Designing a minibinder against ResA

The target is the thiol-disulfide oxidoreductase ResA from Pseudomonadota.

Target sequence: MRNNLASAMFAVSMWQRIGAVLAVAWLAASPAWGAAPGAPAPPFALADDAGTTVSLAALRGRVVYVDFWASWCTPCRLSFPWMGEMQRKYGAQGFTVVAVNVDKRKEDAARFLALTPGAFTIVYDPSGAVPAAYDVKGMPTSYLVDRRGTIVSVDTGFRDDAKAGLEARIRAVVEAR

Starting binder sequence: MVTIEEFFEMSLEEQKKYAARWEEKKKGGRRGLSREEDSQLQEYWFWYRLRLRREAKEAARRR

Structure prediction before any mutation:
């Protein structure tokens, strides 16, 4: 039964027990410490292009839009101008974008950025530890983190028809403090 | 060319075999891959590595 156990247990690791599975309300959705709304955002401390460490802990008090992207991610080219606009529009109110690159090679990220520059903080995690801790399942995936470090929403993919709703959520979270 | 959906349905071992082509080609120079192949294999290598991390974490919890 190991094969059945392995696949069922992995699928089931989300079903788990009655309560745990149903702890939608609990949702601290425990087995997946991944980044679910209501859960603390997993920490990170990652270097930018200049070698400066950017940590989520040091950004406490700000609303942080954590975006995972890669050079092979075509929709990420669409989100970058929009994120720059959000940074410009809400930055003075304590909003900041942190775009986490997951490419194994910085050269691949550099080619992407040469065509699609980011007007925001870009940090690098070639190891993949941070996207794993966030349980990233699609690209791009972004996490809106409030001033206390709690995830407010998770958005996978990037679509034009979602922009207005995403911005409204950013505004609401920024204005809540 | 395997779609991302087909890749996600593969077993861990099948994913490893498929995506390892990127790592091997990288060592022998990425010129052996078309741009599309390089992009696809790099993406799939990323997803495979995330699955490994998830499964290792789950195994550690069962201990």

All structures and binding effects here are calculated, and only experiments could confirm them.

1. The first design combines p.Glu43Arg and p.Phe46Leu in binder helix 3. Both original residues lie against target Trp72, and Phe46 also reaches target Val102, Pro131 and Met139. The pair is predicted to weaken binding greatly, so the starting sequence remains the baseline. No reliable bound arrangement emerges. Leucine may underfill the hydrophobic patch that the phenyl ring covers, though the charge reversal could also contribute.

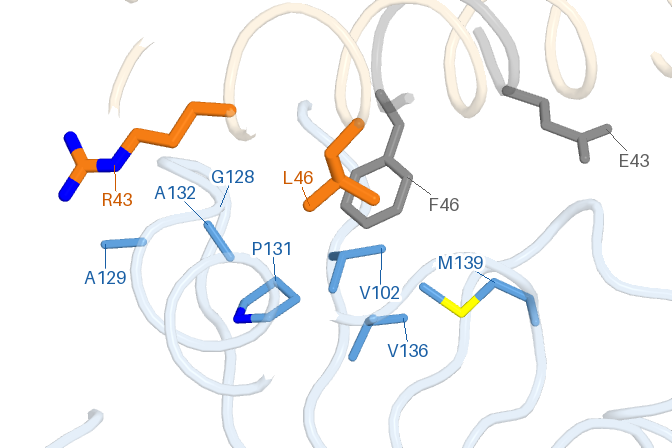
Binder p.Phe46Leu and p.Glu43Arg, with old side chains in gray, new ones in orange, and target residues, including Val102, Pro131 and Met139, in blue. Each close-up shows one of several predicted models, with close polar atoms joined by dashes; the text counts only contacts that most of the models share.

2. Next come p.Leu50Tyr and p.Arg61Lys, also in helix 3. Binder Leu50 rests on target Pro131, Ala132 and Val136, while Arg61 has no lasting partner on ResA. The calculation strongly disfavors this design, and the baseline stays. The binder cannot be placed with confidence. Since the change at 61 is conservative, the likelier cause is a rigid, polar-tipped tyrosine crowding a nonpolar site.

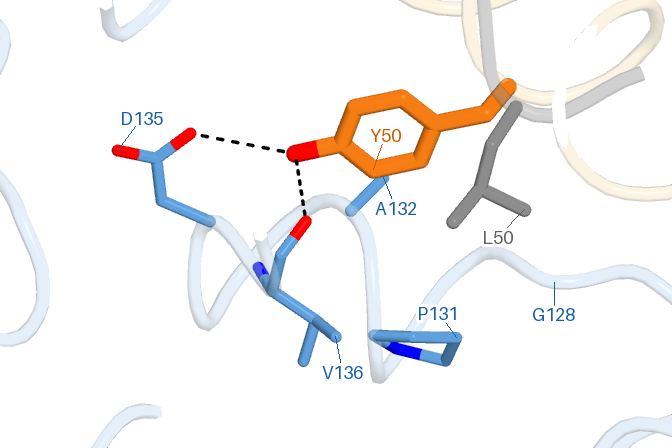
Binder p.Leu50Tyr near target Pro131, Ala132 and Val136.

3. Here p.Phe46Ile replaces the ring that meets target Trp72, Val102, Pro131 and Met139, and p.Arg61Leu alters a residue outside the interface. Predicted binding is much weaker, and neither is kept. There is no dependable complex to inspect, but a shorter, branched isoleucine is plausibly a poor stand-in for a flat aromatic face.

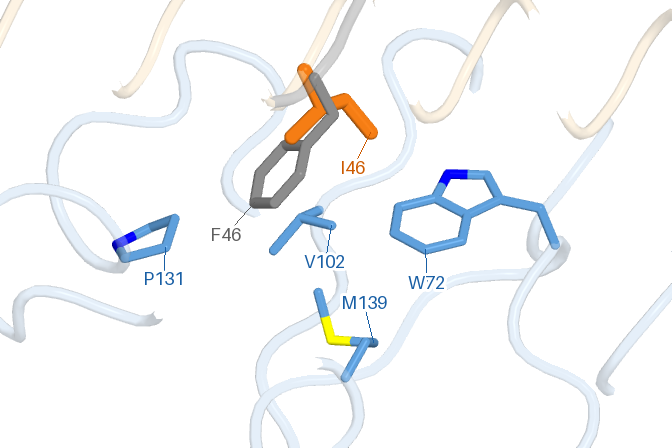
Binder p.Phe46Ile laid onto the baseline pose, with target Trp72, Val102, Pro131 and Met139.

4. This design pairs p.Arg30Gln with p.Glu43Phe. Arg30, in a binder loop, forms a salt bridge with target Asp108 while lying near the like charges of target Arg105 and Arg111. Binder Glu43 touches target Trp72. The combination is heavily disfavored by the calculation and is dropped. With no trustworthy placement, the cause is uncertain: the lost bridge, the bulk at 43 or both may matter.

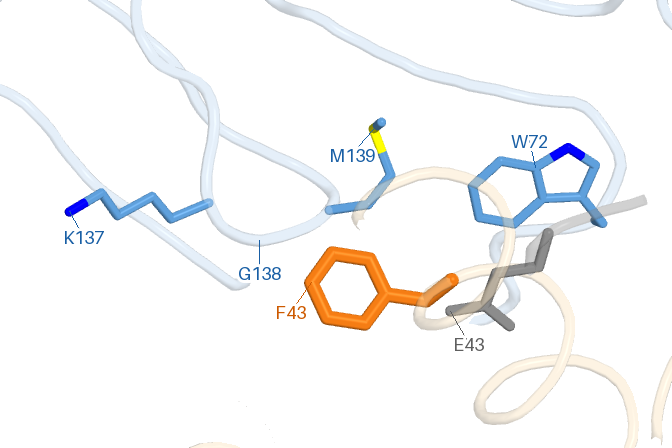
Binder p.Glu43Phe beside target Trp72, Lys137, Gly138 and Met139.

5. The substitutions p.Arg54Val and p.Arg61Met both fall late in helix 3, where Arg54 pairs with target Asp135 and Arg61 makes no stable contact. They are predicted to weaken binding sharply, leaving the baseline unchanged. The model finds no convincing bound position. Valine cannot form the salt bridge and suits a helix less well than arginine, and either shortcoming could contribute.

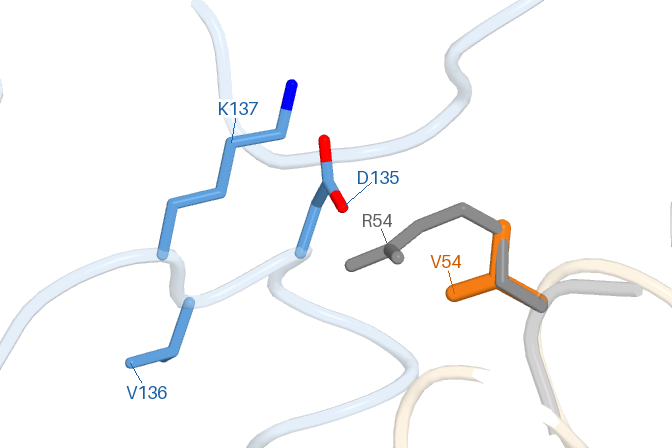
Binder p.Arg54Val superimposed on the baseline pose, near target Asp135, Val136 and Lys137.

6. With p.Leu50Trp and p.Arg54Tyr, aromatic rings replace the leucine on target Pro131, Ala132 and Val136 and the arginine paired with target Asp135. The calculation disfavors them by a wide margin, so both are discarded. The new contacts cannot be resolved, although the result fits the suggestion from design 2 that position 50 has little room for a large ring.

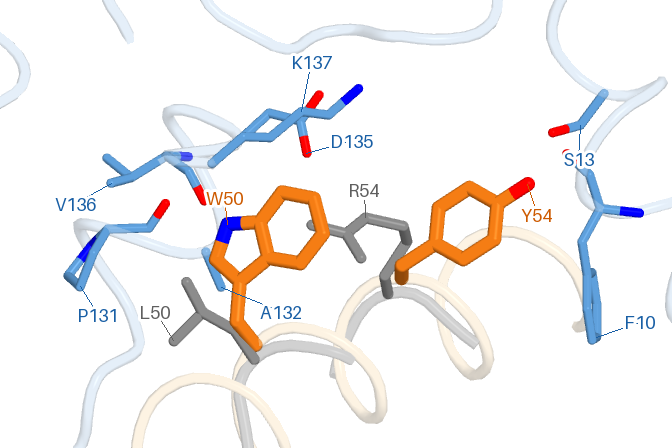
Binder p.Leu50Trp and p.Arg54Tyr laid onto the baseline pose, with target Pro131, Ala132, Asp135 and Val136.

7. Consider p.Lys25Ala in helix 2 with p.Ser39Asp in helix 3. Binder Lys25 has no persistent target contact, and Ser39 only grazes target Trp72. This pair is predicted to strengthen binding and enters the baseline. Asp39 now sits against that tryptophan, while Ala25 stays out of the interface. Fuller contact with the ring may help, as may alanine's preference for helices, but their contributions cannot be separated.

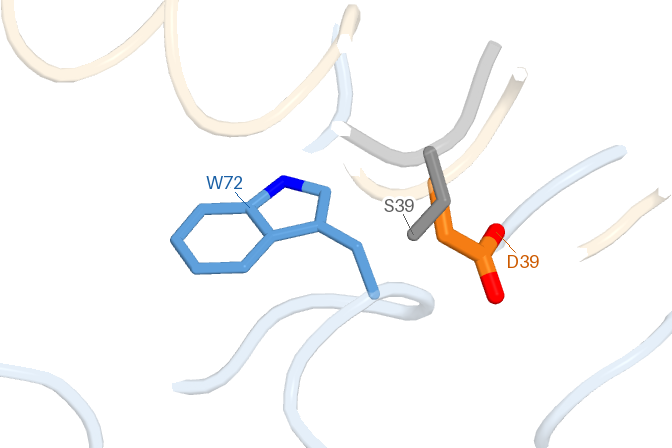
Binder p.Ser39Asp next to target Trp72.

8. The next design carries p.Trp22Lys and p.Phe46Tyr. Trp22, in binder helix 2, leans on target Lys104, and Phe46 occupies its hydrophobic patch. Computed binding is weaker, so the baseline holds. Lys22 loses the contact, while Tyr46 keeps target Trp72, Val102 and Met139 but not Pro131. Other contacts rearrange, and binder Arg30 gives up its bridge to target Asp108. A positive charge near target Lys104 and a hydroxyl in a nonpolar site are both plausible costs.

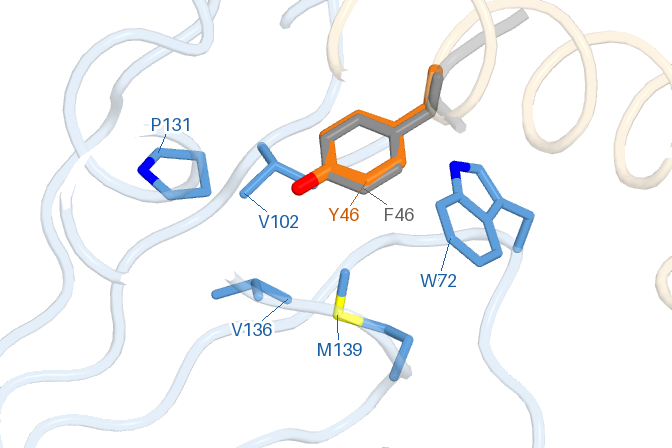
Binder p.Phe46Tyr among target Trp72, Val102, Pro131 and Met139.

9. Adjacent residues change in p.Phe46Trp and p.Trp47Asp. Both originals touch target Trp72 and Met139, and binder Trp47 also covers the target loop at Val136, Lys137 and Gly138. The design is strongly disfavored by the calculation and set aside. No credible complex forms, perhaps because tryptophan overfills one site while a small, charged aspartate leaves the other uncovered.

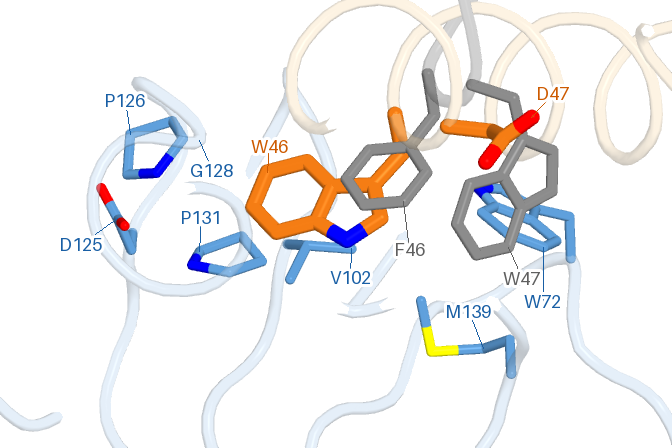
Binder p.Phe46Trp and p.Trp47Asp overlaid on the baseline pose, with target Trp72, Val102, Pro131 and Met139.

10. Now p.Phe46Tyr, at the hydrophobic patch, accompanies p.Arg49Glu, which reverses a helix 3 charge lying close to positive target Lys104. Predicted binding falls steeply, and the baseline is retained. Glu49 gains no salt bridge or other steady contact, and both Tyr46 and Leu50 of the binder lose target Pro131. Tyrosine has missed this proline in both designs, which suggests that its hydroxyl disturbs the fit.

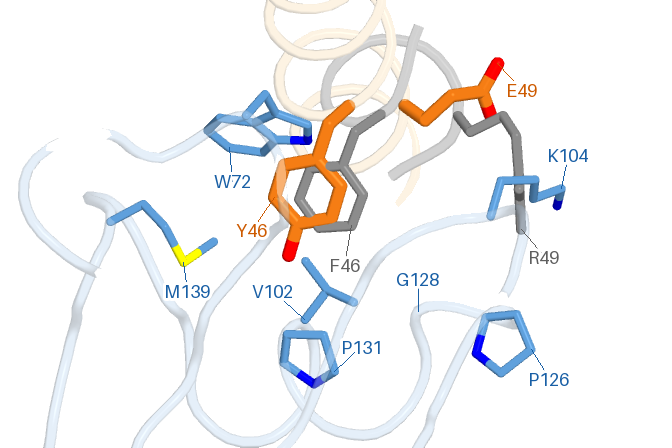
Binder p.Phe46Tyr and p.Arg49Glu near target Trp72, Val102, Lys104 and Pro131.

11. Helix 3 next receives p.Arg35Lys and p.Trp45Tyr. Binder Arg35 is near the like charge of target Arg111, and Trp45 lies against target Lys104. Predicted binding is essentially unchanged, and the baseline stays. Lys35 no longer holds near the target, while Tyr45 preserves the lysine contact, suggesting that either ring can serve there.

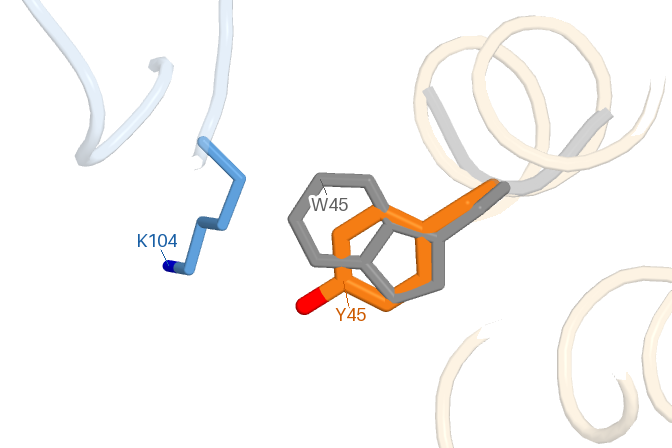
Binder p.Trp45Tyr beside target Lys104.

12. This design joins p.Arg53Gly to p.Arg54Ile. Binder Arg53 hydrogen-bonds to the backbone of target Ser127 and lies over target Gly128, Ala129 and Ala132. In the current baseline, Arg54 only brushes target Asp135. The substitutions are predicted to weaken binding severely and are not retained. The bound geometry is unresolved, but glycine removes the side chain behind those contacts and may also loosen helix 3.

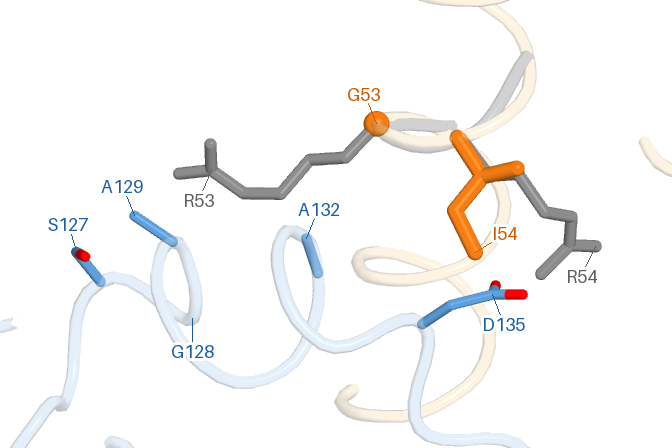
Binder p.Arg53Gly and p.Arg54Ile laid onto the baseline pose, with target Ser127, Gly128, Ala132 and Asp135.

13. In the next pair, p.Asp38Met removes a helix 3 negative charge near target Asp108, and p.Trp47Gln replaces the ring spanning target Trp72 and Val136 through Met139. The calculation strongly disfavors the result, so the baseline stands. No reliable docking is found. Any relief of repulsion is probably outweighed by losing the broad tryptophan surface, a reading consistent with design 9.

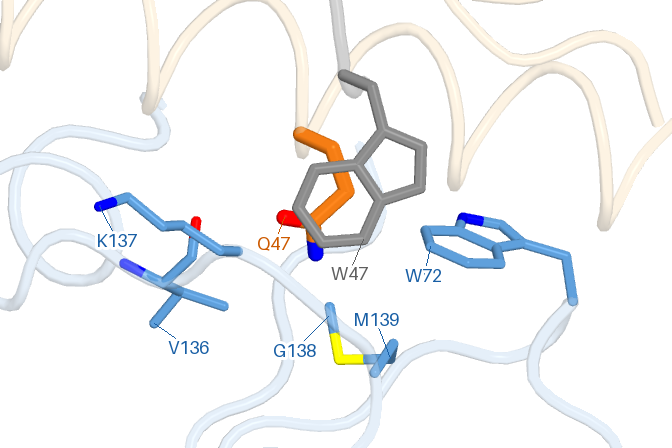
Binder p.Trp47Gln superimposed on the baseline pose, with target Trp72 and Val136 through Met139.

14. Positive charges are replaced in p.Lys26Asp and p.Arg30Asn. Lys26, in binder helix 2, makes glancing contact with target Lys104. Binder Arg30 bridges to target Asp108 but sits against target Arg105 and near Arg111. This design is favored by the calculation and becomes the baseline. Asp26 forms a salt bridge with target Lys104, while Asn30 has no steady partner. Better charge matching with this mostly basic patch is the likely explanation.

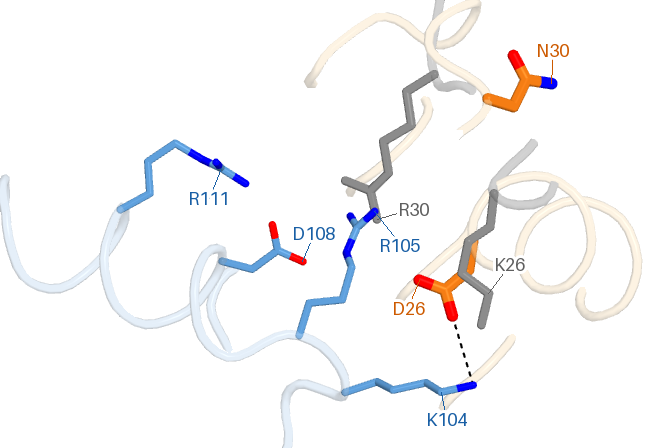
Binder p.Lys26Asp and p.Arg30Asn with target Lys104, Arg105, Asp108 and Arg111.

15. Take p.Leu50Met with p.Arg53Tyr. The leucine contacts target Pro131, Ala132 and Val136, and the arginine lies along target Ser127 through Ala129 and Ala132. Together they are predicted to strengthen binding, and both carry forward. Met50 trades target Val136 for Gly128, while Tyr53 retains the arginine's contacts, including the backbone hydrogen bond. Binder Arg49 now bonds to the target Ser127 backbone too, and binder Arg31 bridges to target Asp108, although other contacts with target Arg105 and Asp108 disappear. Flexible methionine may fit where rings do not, and tyrosine may lie well across small target residues.

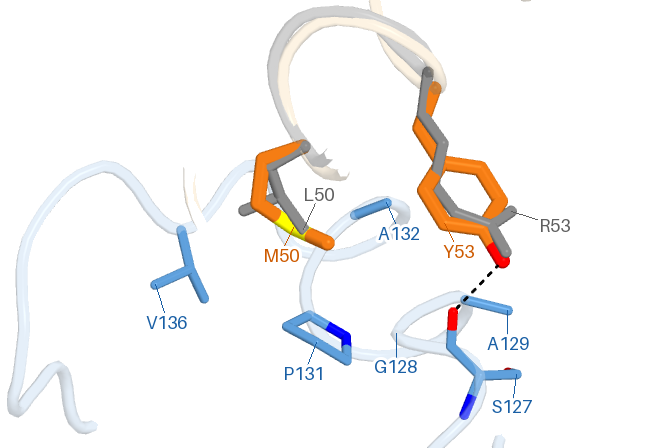
Binder p.Leu50Met and p.Arg53Tyr near target Ser127, Gly128, Pro131 and Ala132.

16. Here p.Trp22Phe shrinks the ring resting on target Lys104, and p.Asn30Arg restores the original residue at a loop position currently free of stable contacts. The calculation favors this design, making it the baseline. The binder shifts on the target, with Phe22 still against the lysine. Arg30 takes over the bridge to target Asp108 from binder Arg31, despite nearby target Arg105 and Arg111. These contacts do not clearly explain the gain, since favored designs have both removed and restored Arg30.

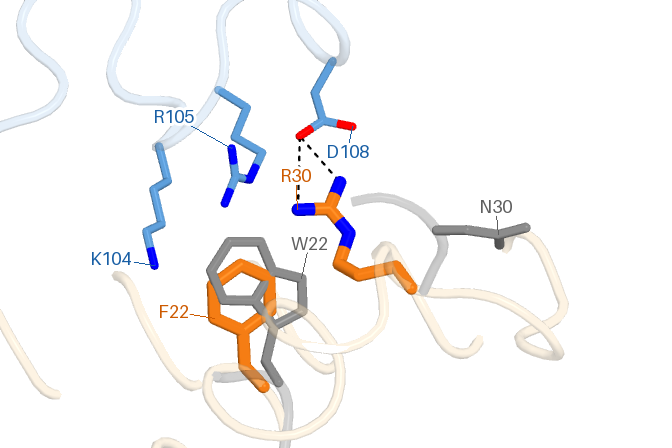
Binder p.Trp22Phe and p.Asn30Arg with target Lys104, Arg105 and Asp108.

17. On this background, p.Phe46Ile is paired with p.Arg61Ala. Binder Phe46 still meets target Trp72, Val102, Pro131 and Met139, and Arg61 remains outside the interface. Predicted binding is far weaker, so neither is adopted. Ile46 keeps target Trp72 and Val102 but loses Pro131 and Met139, and binder Met50 loses target Gly128. Isoleucine appears too short to span the patch.

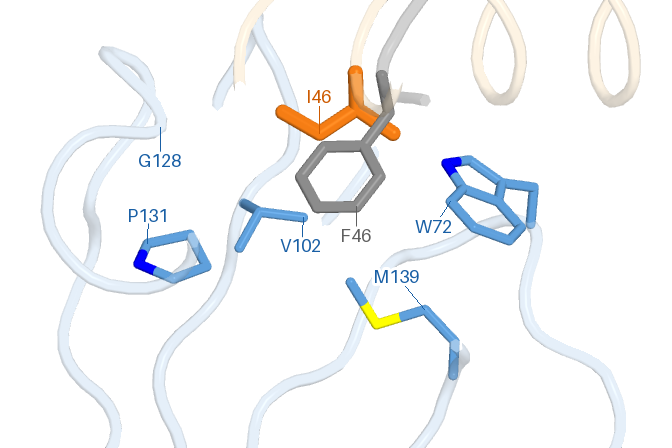
Binder p.Phe46Ile among target Trp72, Val102, Gly128, Pro131 and Met139.

The best design overall is design 16, which is predicted to bind far more strongly than the start. It carries p.Trp22Phe, p.Lys25Ala, p.Lys26Asp, p.Ser39Asp, p.Leu50Met and p.Arg53Tyr.

Final binder sequence: MVTIEEFFEMSLEEQKKYAARFEEADKGGRRGLSREEDDQLQEYWFWYRMRLYREAKEAARRR

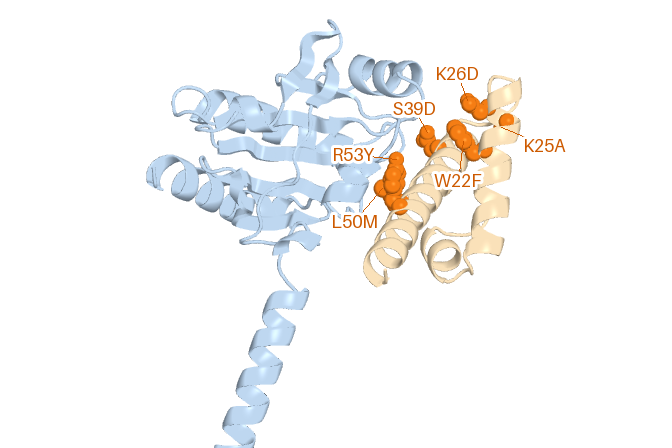
The whole final complex, with the target in pale blue, the binder in pale orange, and side chains that differ from the start as orange spheres.

Because every substitution comes with a partner, preferences at single positions are inferences. The predictions favor an interface built on binder helix 3, with Phe46 spanning target Trp72, Val102, Pro131 and Met139, and Trp47 covering target Trp72 and the Val136 to Gly138 loop. Binder Asp39, Gln42 and Glu43 add contact around the same target tryptophan. Position 50 suits a nonaromatic hydrophobic residue such as methionine or leucine. Position 53 suits tyrosine or arginine, which can cover small target residues and hydrogen-bond to the target Ser127 backbone.

Around target Lys104 and Arg105, the predictions favor an acidic residue at binder position 26, which bridges to both in the final model, and aromatic rings at 22 and 45 against the lysine. The preference at 30 seems to depend on context. The calculation disfavors designs that replace Phe46, even with another aromatic residue, or that put a smaller polar residue at 47, a large ring at 50, glutamate at 49 or glycine at 53. Designs replacing Glu43 or Arg54 also fare poorly, though the reasons are less clear.